# Substitutions in an antibody Fv against an ASCH domain-containing protein

The target was an ASCH domain-containing protein from Desulfovibrionaceae: MEIKALSVRQPFASQIVIGEKTIEWRSKPFNWRGPLVICASKSAIIELDNGKRLPVGVALGIVDVVGCRPMTRKDLVAACCEDYEDEMYGFAWELVSPREVVPVPVKGIVAPWPWRGPELTLCPGWHDRNVLDD

The starting design was an antibody Fv: VH: QVQLVQSGAEVKKPGASVKVSCKASGYDFTYYLINWVRQAPGQGLEWMGWINIERGKTNYAQKVQGRVTMTADTSTSTAYMDLRSLRSDDTAVYYCARANPYRSYLSFAVWGQGTTVTVSS VL: DIVMTQTPLSLSVTPGQPASISCKSSQSLLDRRGNNLFYWYLQKPGQPPQLLIYKVSKRKSGVPDRFSGSGSGTDFTLKISRVEAEDVGIYYCMQALRGTFTFGQGTKVEIK

Folding the sequences together gives this model.
Amino acid sequence: MEIKALSVRQPFASQIVIGEKTIEWRSKPFNWRGPLVICASKSAIIELDNGKRLPVGVALGIVDVVGCRPMTRKDLVAACCEDYEDEMYGFAWELVSPREVVPVPVKGIVAPWPWRGPELTLCPGWHDRNVLDD
Amino acid sequence: QVQLVQSGAEVKKPGASVKVSCKASGYDFTYYLINWVRQAPGQGLEWMGWINIERGKTNYAQKVQGRVTMTADTSTSTAYMDLRSLRSDDTAVYYCARANPYRSYLSFAVWGQGTTVTVSS
Amino acid sequence: DIVMTQTPLSLSVTPGQPASISCKSSQSLLDRRGNNLFYWYLQKPGQPPQLLIYKVSKRKSGVPDRFSGSGSGTDFTLKISRVEAEDVGIYYCMQALRGTFTFGQGTKVEIK
Repeated sequence: MEIKALSVRQPFASQIVIGEKTIEWRSKPFNWRGPLVICASKSAIIELDNGKRLPVGVALGIVDVVGCRPMTRKDLVAACCEDYEDEMYGFAWELVSPREVVPVPVKGIVAPWPWRGPELTLCPGWHDRNVLDD
Repeated sequence: QVQLVQSGAEVKKPGASVKVSCKASGYDFTYYLINWVRQAPGQGLEWMGWINIERGKTNYAQKVQGRVTMTADTSTSTAYMDLRSLRSDDTAVYYCARANPYRSYLSFAVWGQGTTVTVSS
Repeated sequence: DIVMTQTPLSLSVTPGQPASISCKSSQSLLDRRGNNLFYWYLQKPGQPPQLLIYKVSKRKSGVPDRFSGSGSGTDFTLKISRVEAEDVGIYYCMQALRGTFTFGQGTKVEIK
């Protein structure tokens, strides 16, 4: 089975893999369906109020891509973009079955990309233990 | 060390405008929200709005909509709040506060020292 | 707009005695993941507000364990098990639902 990877800026990468963000909003459509490795890009360094940082430069989890359709204002909550007020554009990539993994370092990924990294180990609750709780 | 440092006190007449600055240091300015909160003498906190610096987008409290403009200059890591058509009831201490972009941590953990704006005839 | 109502608006407390502050929202503060987007701040005299408790019950680093938050949905409570002189100030609740923020009116806590 082919597995694709996608580089996503924080906080959205973490939101996807813990199930808060079920719509990935992109300018381009995505016609592939199946498992997608979510990788946190290095561009956004975010320290939370508990003093911990959102992870960057790692694969964080896997989701399944099950649809792609034009983005609508009704999708803003699921995309974690409810503050957006401009004209709608682009595509809503529909994501289900988020599952966290033991983080694996990744080099720069031009997404979407065939996943050629190591086999990923599922790790439910990783964010809760390492990032979101004290 | 994460820090927000605001411009000094202002005295204005009704009908004038004021522009308060908030200079950030110790973190990546572009990826956080800056909120503005004011406090009239002896009164509670009133949220005025935020700016999403990365996207250049703003959201203003209804009571100040139309009179306020929030901007940011990423080259100087400085946010600005411009309040126009000042009235005597705009007399307050104005705070900037950083909000974490992660939705579950929308709290204001870092505050500026405050800028006193006095509007009197 | 979500309205946040604090009671009482003022407390005068003997040192070492407990204090309790209520905050009620006009609508539920639960987000889609089941988190209550609700926070407490303390403004000590002459200072900016400081974050005290986030996500209803989580103490910010450095906040003493005599402070505890509880509640869900629309009803929230801050308790101080033994009030000390350094706890004097005005306590504000805040909601963060829907990309806007609303503070309660504040509760002034004094030592008598």

All structures and binding outcomes described here were computed, and none was measured. Numbering runs sequentially along each chain, following no antibody scheme. Binder residues are labelled VH or VL, and unlabelled residues belong to the target.

The site combined a nonpolar patch, including Pro11, Ile46, Leu48 and Leu132, with the acidic Glu20, Asp49, Glu82 and Asp83 and the basic Arg9. CDR-H3 covered the patch, CDR-H2 reached Arg9 and Asp83, and CDR-L1 lay against Glu20. Each variant was built from and compared with the best design so far, called the working design.

## VH Y102N and VL Y54L

VH Y102N removed a ring that rested against Pro11, Gln15, Leu48, Leu54 and Leu132. VL Y54L replaced a framework tyrosine that grazed Asn50 and Asp134. Predicted affinity stood far below that of the starting design.

No reliable pose emerged. A small amide would probably cover the nonpolar patch poorly, but the two substitutions were not tested separately.

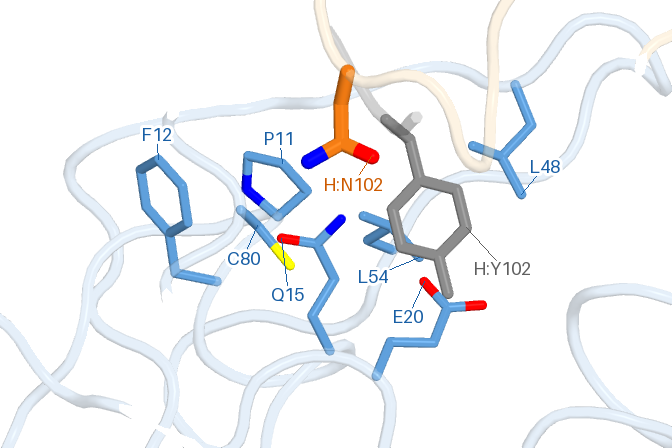
VH Y102N is shown with the old side chain in gray, the new one in orange and target residues, including Pro11, Gln15 and Leu48, in blue. Each close-up shows one of several predicted models, with close polar atoms joined by dashes; the text follows the consensus of the predictions, so the two can differ.

## VH Y105R and VL R32S

This variant paired VH Y105R with VL R32S. VH Tyr105 had lain against Leu48, Asp49 and Leu132, hydrogen bonding to Asn50 and the Leu132 backbone. VL Arg32 had bonded to the backbones of Glu20 and Val77. Modelled binding was diminished.

The complex could not be placed with confidence, so the loss of either set of contacts might have been responsible.

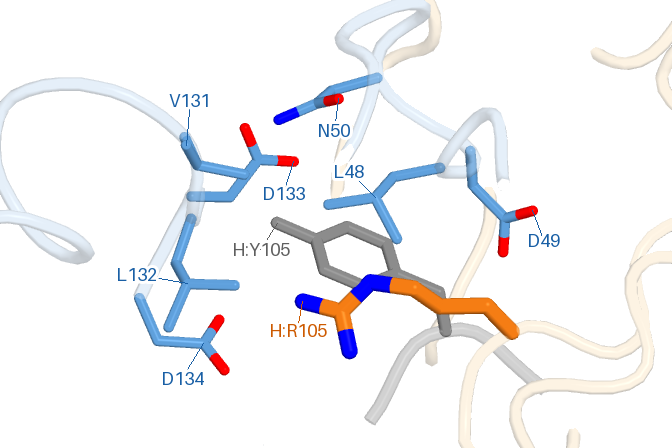
VH Y105R is shown near Leu48, Asp49, Asn50 and Leu132.

## VH P101N and VL K55R

VH P101N replaced a CDR-H3 proline touching Ile46, and VL K55R a CDR-L2 lysine with no lasting target contact. The model expected binding to rise, and both were carried forward.

VH Asn101 had no steady partner, and VL Arg55 only brushed Leu132. However, VH Asn100 gained a hydrogen bond to Asp49, and VH Arg103 moved its salt bridge from Glu82 to Glu20. The benefit may have been indirect, through a resettling of CDR-H3.

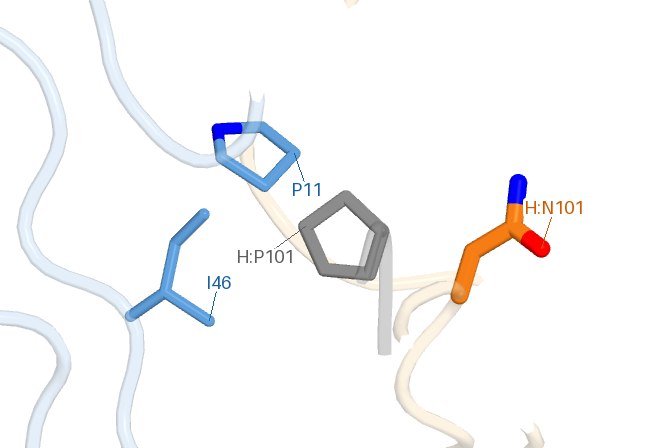
VH P101N is shown beside Pro11 and Ile46.

## VL R33W

VL R33W replaced a CDR-L1 arginine that touched Glu20, bonded to the Val77 backbone and paired with Glu82. Introducing it gave tighter predicted binding, and it joined the working design.

The tryptophan stayed against Glu20, while VL Arg32 took over the bonds to Val77 and Glu82. VH Ser107 added a backbone hydrogen bond to Asp49. The CDR-L1 neighbours apparently divided the work, one supplying a broad surface and the other a charge.

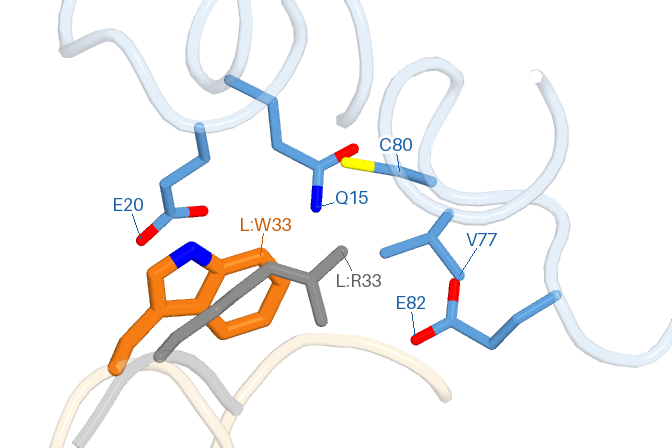
VL R33W is shown with Glu20, Val77 and Glu82.

## VL R32P

VL R32P removed the arginine that now held Val77 and Glu82. In the model, this variant greatly underperformed the working design.

Proline made no stable target contact, and VL Trp33 lost its packing against Glu20. Because proline restricts the backbone, it may have distorted CDR-L1 as well as removing a charge.

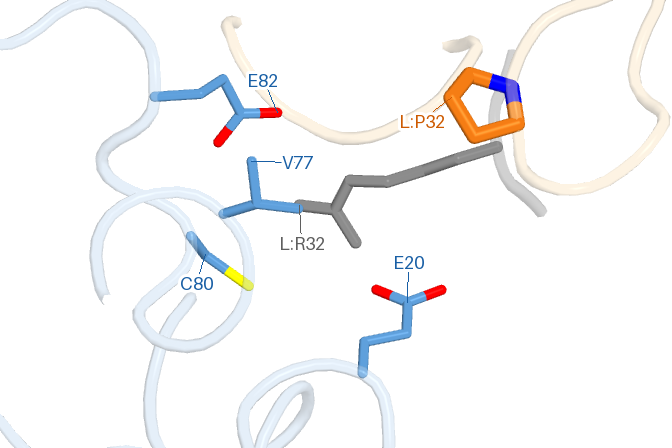
VL R32P is shown near Glu20, Val77 and Glu82.

## VH R103A and VL R55Y

VH R103A cut back the CDR-H3 arginine paired with Glu20, and VL R55Y replaced one hydrogen bonded to the Leu132 backbone. With both in place, the Fv was predicted to bind far worse.

There was no dependable pose to inspect. Losing two positive charges beside an acidic surface was a plausible cause, though the share of each remained unknown.

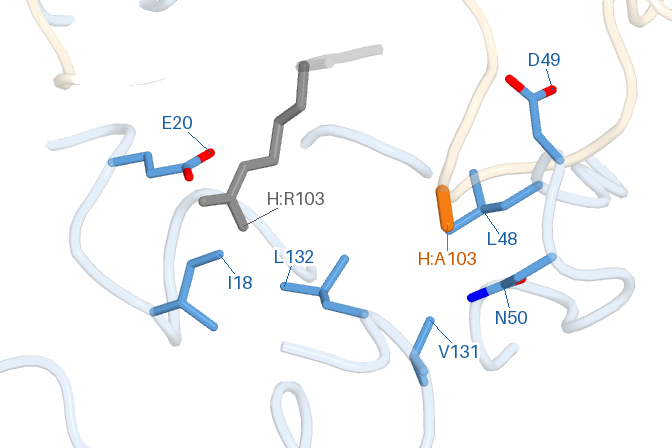
VH R103A is shown near Ile18, Glu20 and Leu132, with the variant laid onto the earlier design's pose.

## VL G99R

VL G99R put a long side chain where a CDR-L3 glycine had made no consistent target contact. Computed affinity stood far above that of the working design, and the substitution was kept.

The arginine formed a salt bridge with Asp83, which VH Lys57 now also touched. VH Tyr31 traded its contacts with Ser43 for one with Ile46. Giving an idle position a complementary charge probably explained much of the gain.

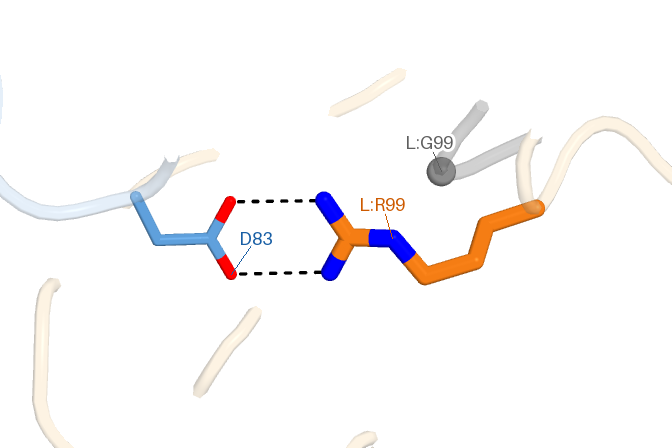
VL G99R is shown with Asp83.

## VL R32S and VL R55K

VL R32S replaced an arginine that by now only skimmed Val77, and VL R55K one that paired with Asp134. Predicted binding was reduced.

The serine found no lasting partner, and the lysine made only glancing contact with Asp133 and Asp134. VL Arg99 also lost its salt bridge to Asp83, suggesting that the cost spread beyond the substituted positions.

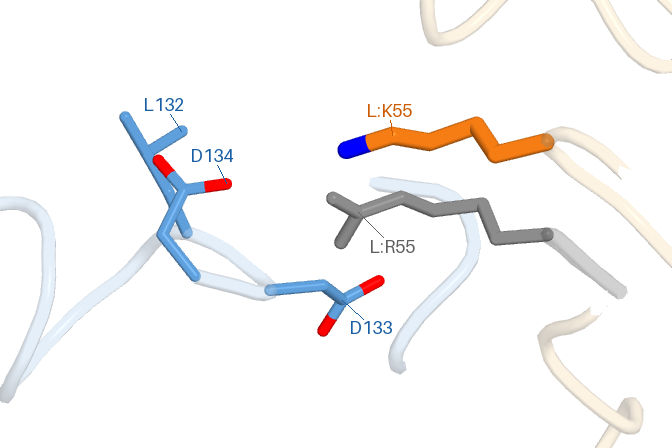
VL R55K, made together with VL R32S, is shown near Leu132, Asp133 and Asp134.

## VL R55K

VL R55K was next made alone, again replacing the arginine paired with Asp134. The model expected binding to hold about steady, and the working design kept its arginine.

Lysine bridged both Asp133 and Asp134, so either positive side chain seemed adequate. This pointed to VL R32S as the likely liability in the preceding variant, although the faint contact of VL Arg32 did not explain why.

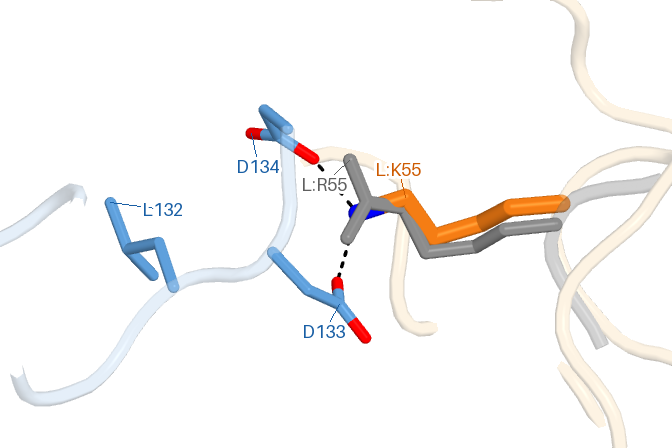
VL R55K alone is shown with Leu132, Asp133 and Asp134.

## VH R55I

VH R55I replaced a CDR-H2 arginine lying against Asp83 and Tyr84. Introducing it left computed binding about the same, and it was not adopted.

Isoleucine touched the same residues. Despite the nearby acid, this position appeared to depend on packing more than charge.

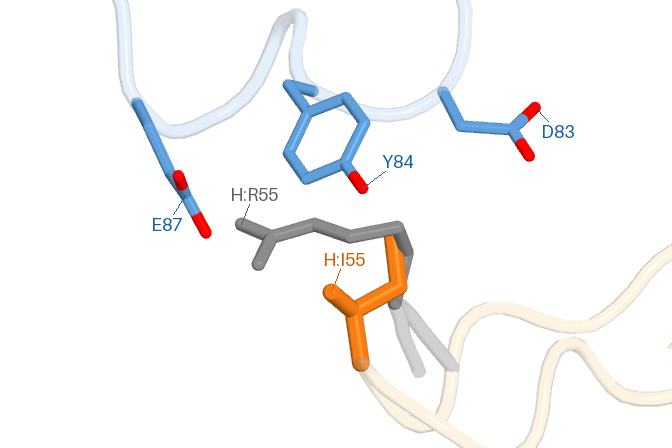
VH R55I is shown beside Asp83, Tyr84 and Glu87.

## VH S107R

VH S107R enlarged a CDR-H3 serine that hydrogen bonded to Asp49 through both backbone and side chain. The variant fell far short of the working design in predicted binding.

The arginine paired with Asp134 instead, and the pose shifted. VH Tyr31 lost contact with Arg9, VH Asn100 lost its bond to the Glu47 backbone, and VL Tyr54 no longer pressed against Asp49. The new salt bridge apparently could not repay the loss of a close fit.

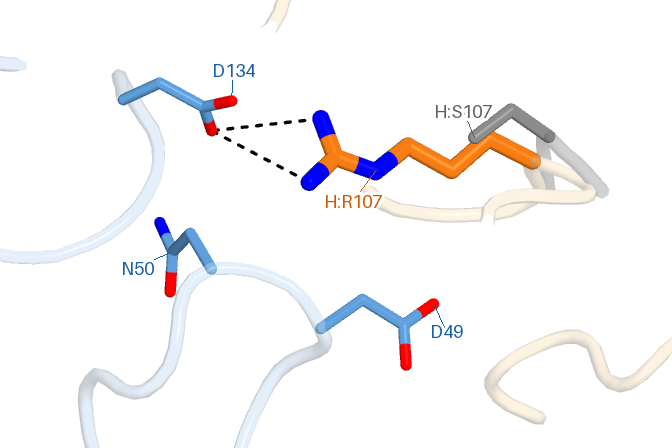
VH S107R is shown near Asp49, Asn50 and Asp134, with the old binder laid onto the new pose.

## VH E54D and VH N100Y

VH E54D shortened the CDR-H2 glutamate paired with Arg9. VH N100Y replaced a CDR-H3 asparagine that touched Leu48 and bonded to Asp49 and the Glu47 backbone. With these in place, the Fv was expected to bind much worse.

The aspartate made no steady contact. The tyrosine lay against Pro11, Ile46 and Leu48 without the former hydrogen bonds, and VL Arg55 lost its bridge to Asp134. Added nonpolar contact seemingly failed to offset the polar losses, but neither substitution could be blamed alone.

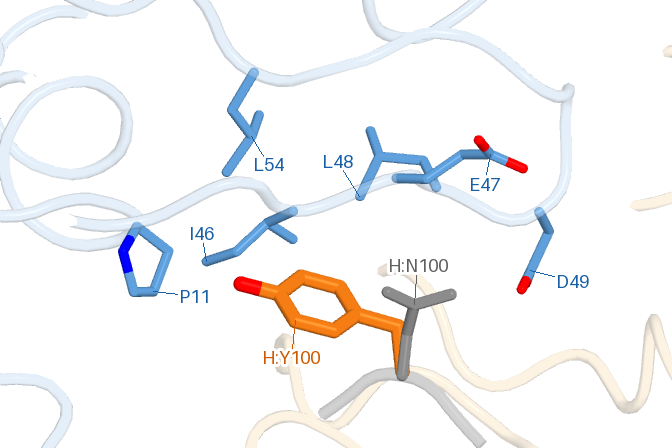
VH N100Y is shown among Pro11, Ile46, Glu47, Leu48 and Asp49.

## VH R55F and VL R55K

VH R55F replaced the arginine resting on Asp83 and Tyr84, and VL R55K the one paired with Asp134. Predicted affinity stood above that of the working design, and both were retained.

Phenylalanine kept the old contacts and added Cys81, while the lysine bridged Asp133 and Asp134. New hydrogen bonds joined VH Tyr105 to Asp133, the VH Leu106 backbone to Asp49, and VL Asn35 to Asp134. Since VL R55K alone had been about neutral, the ring was the likelier source of the gain, perhaps covering surface that arginine and isoleucine could not.

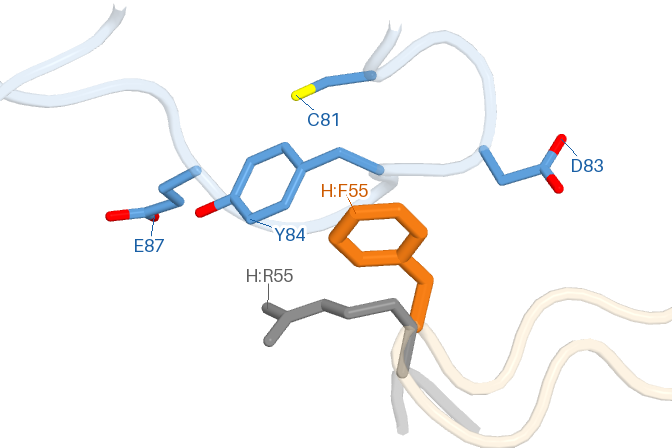
VH R55F is shown with Cys81, Asp83 and Tyr84.

## VH Y102L

VH Y102L replaced the CDR-H3 tyrosine that now lay against Pro11 and Gln15. Modelled binding was weakened, and the tyrosine stayed.

Leucine kept only Pro11. Some contacts formed elsewhere, but VH Phe55 lost Cys81, VH Arg103 lost a bridge to Asp134, and VH Tyr105 lost a bond to Asp133. Nonpolar character alone seemed insufficient without the reach of tyrosine.

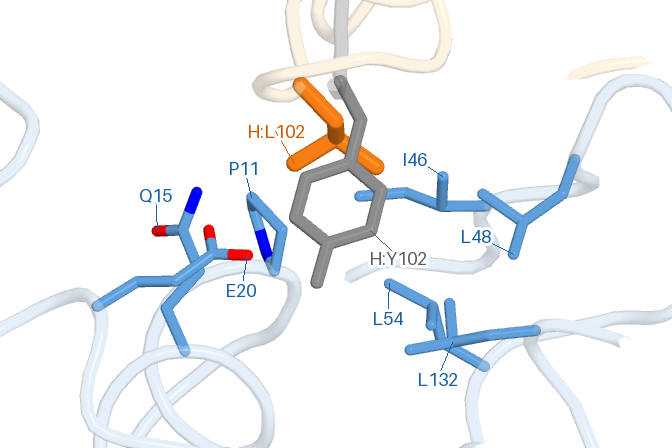
VH Y102L is shown near Pro11, Gln15 and Leu48.

## The final design

The best design carried VH R55F, VH P101N, VL R33W and VL G99R, with VL Lys55 restored. It was predicted to bind far better than the start.

Its sequence was: VH: QVQLVQSGAEVKKPGASVKVSCKASGYDFTYYLINWVRQAPGQGLEWMGWINIEFGKTNYAQKVQGRVTMTADTSTSTAYMDLRSLRSDDTAVYYCARANNYRSYLSFAVWGQGTTVTVSS VL: DIVMTQTPLSLSVTPGQPASISCKSSQSLLDRWGNNLFYWYLQKPGQPPQLLIYKVSKRKSGVPDRFSGSGSGTDFTLKISRVEAEDVGIYYCMQALRRTFTFGQGTKVEIK

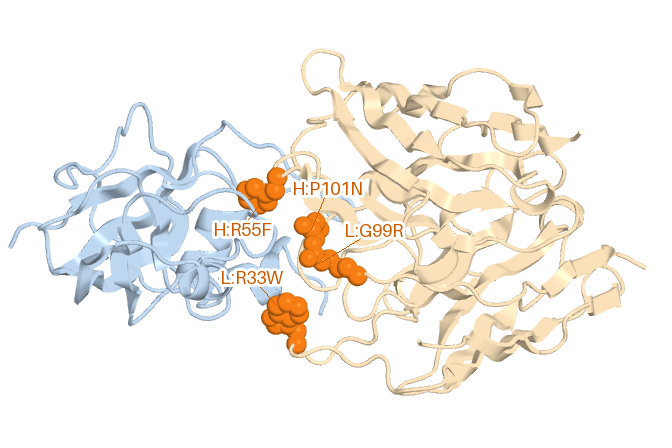
The whole final complex is shown with the target in pale blue, the binder in pale orange and the side chains that differ from the start as orange spheres.

## What this target wants from a binder

The predictions favored an interface centred on CDR-H3, with tyrosines at VH 102 and 105 covering the patch around Pro11, Leu48 and Leu132. Compact polar residues at VH 100 and 107 held the stretch from Glu47 to Asp49. On the flanks, the model preferred aromatic rings at VL 33, against Glu20, and VH 55, against Cys81, Asp83 and Tyr84.

Charges were favored where they met a partner without disturbing the pose, most clearly VL Arg99 with Asp83. The best design also paired VH Arg103 with Glu20 and Asp134, and VH Glu54 with Arg9. Either lysine or arginine served at VL 55, and VL Arg32 appeared worth keeping despite its variable contacts.

The predictions argued against arginine at VH 107, leucine at VH 102, and proline or probably serine at VL 32. Replacements at VH 54, 100, 103 and 105 and at VL 54 also fared poorly, but were tested only in pairs, so the case for preserving each was less certain.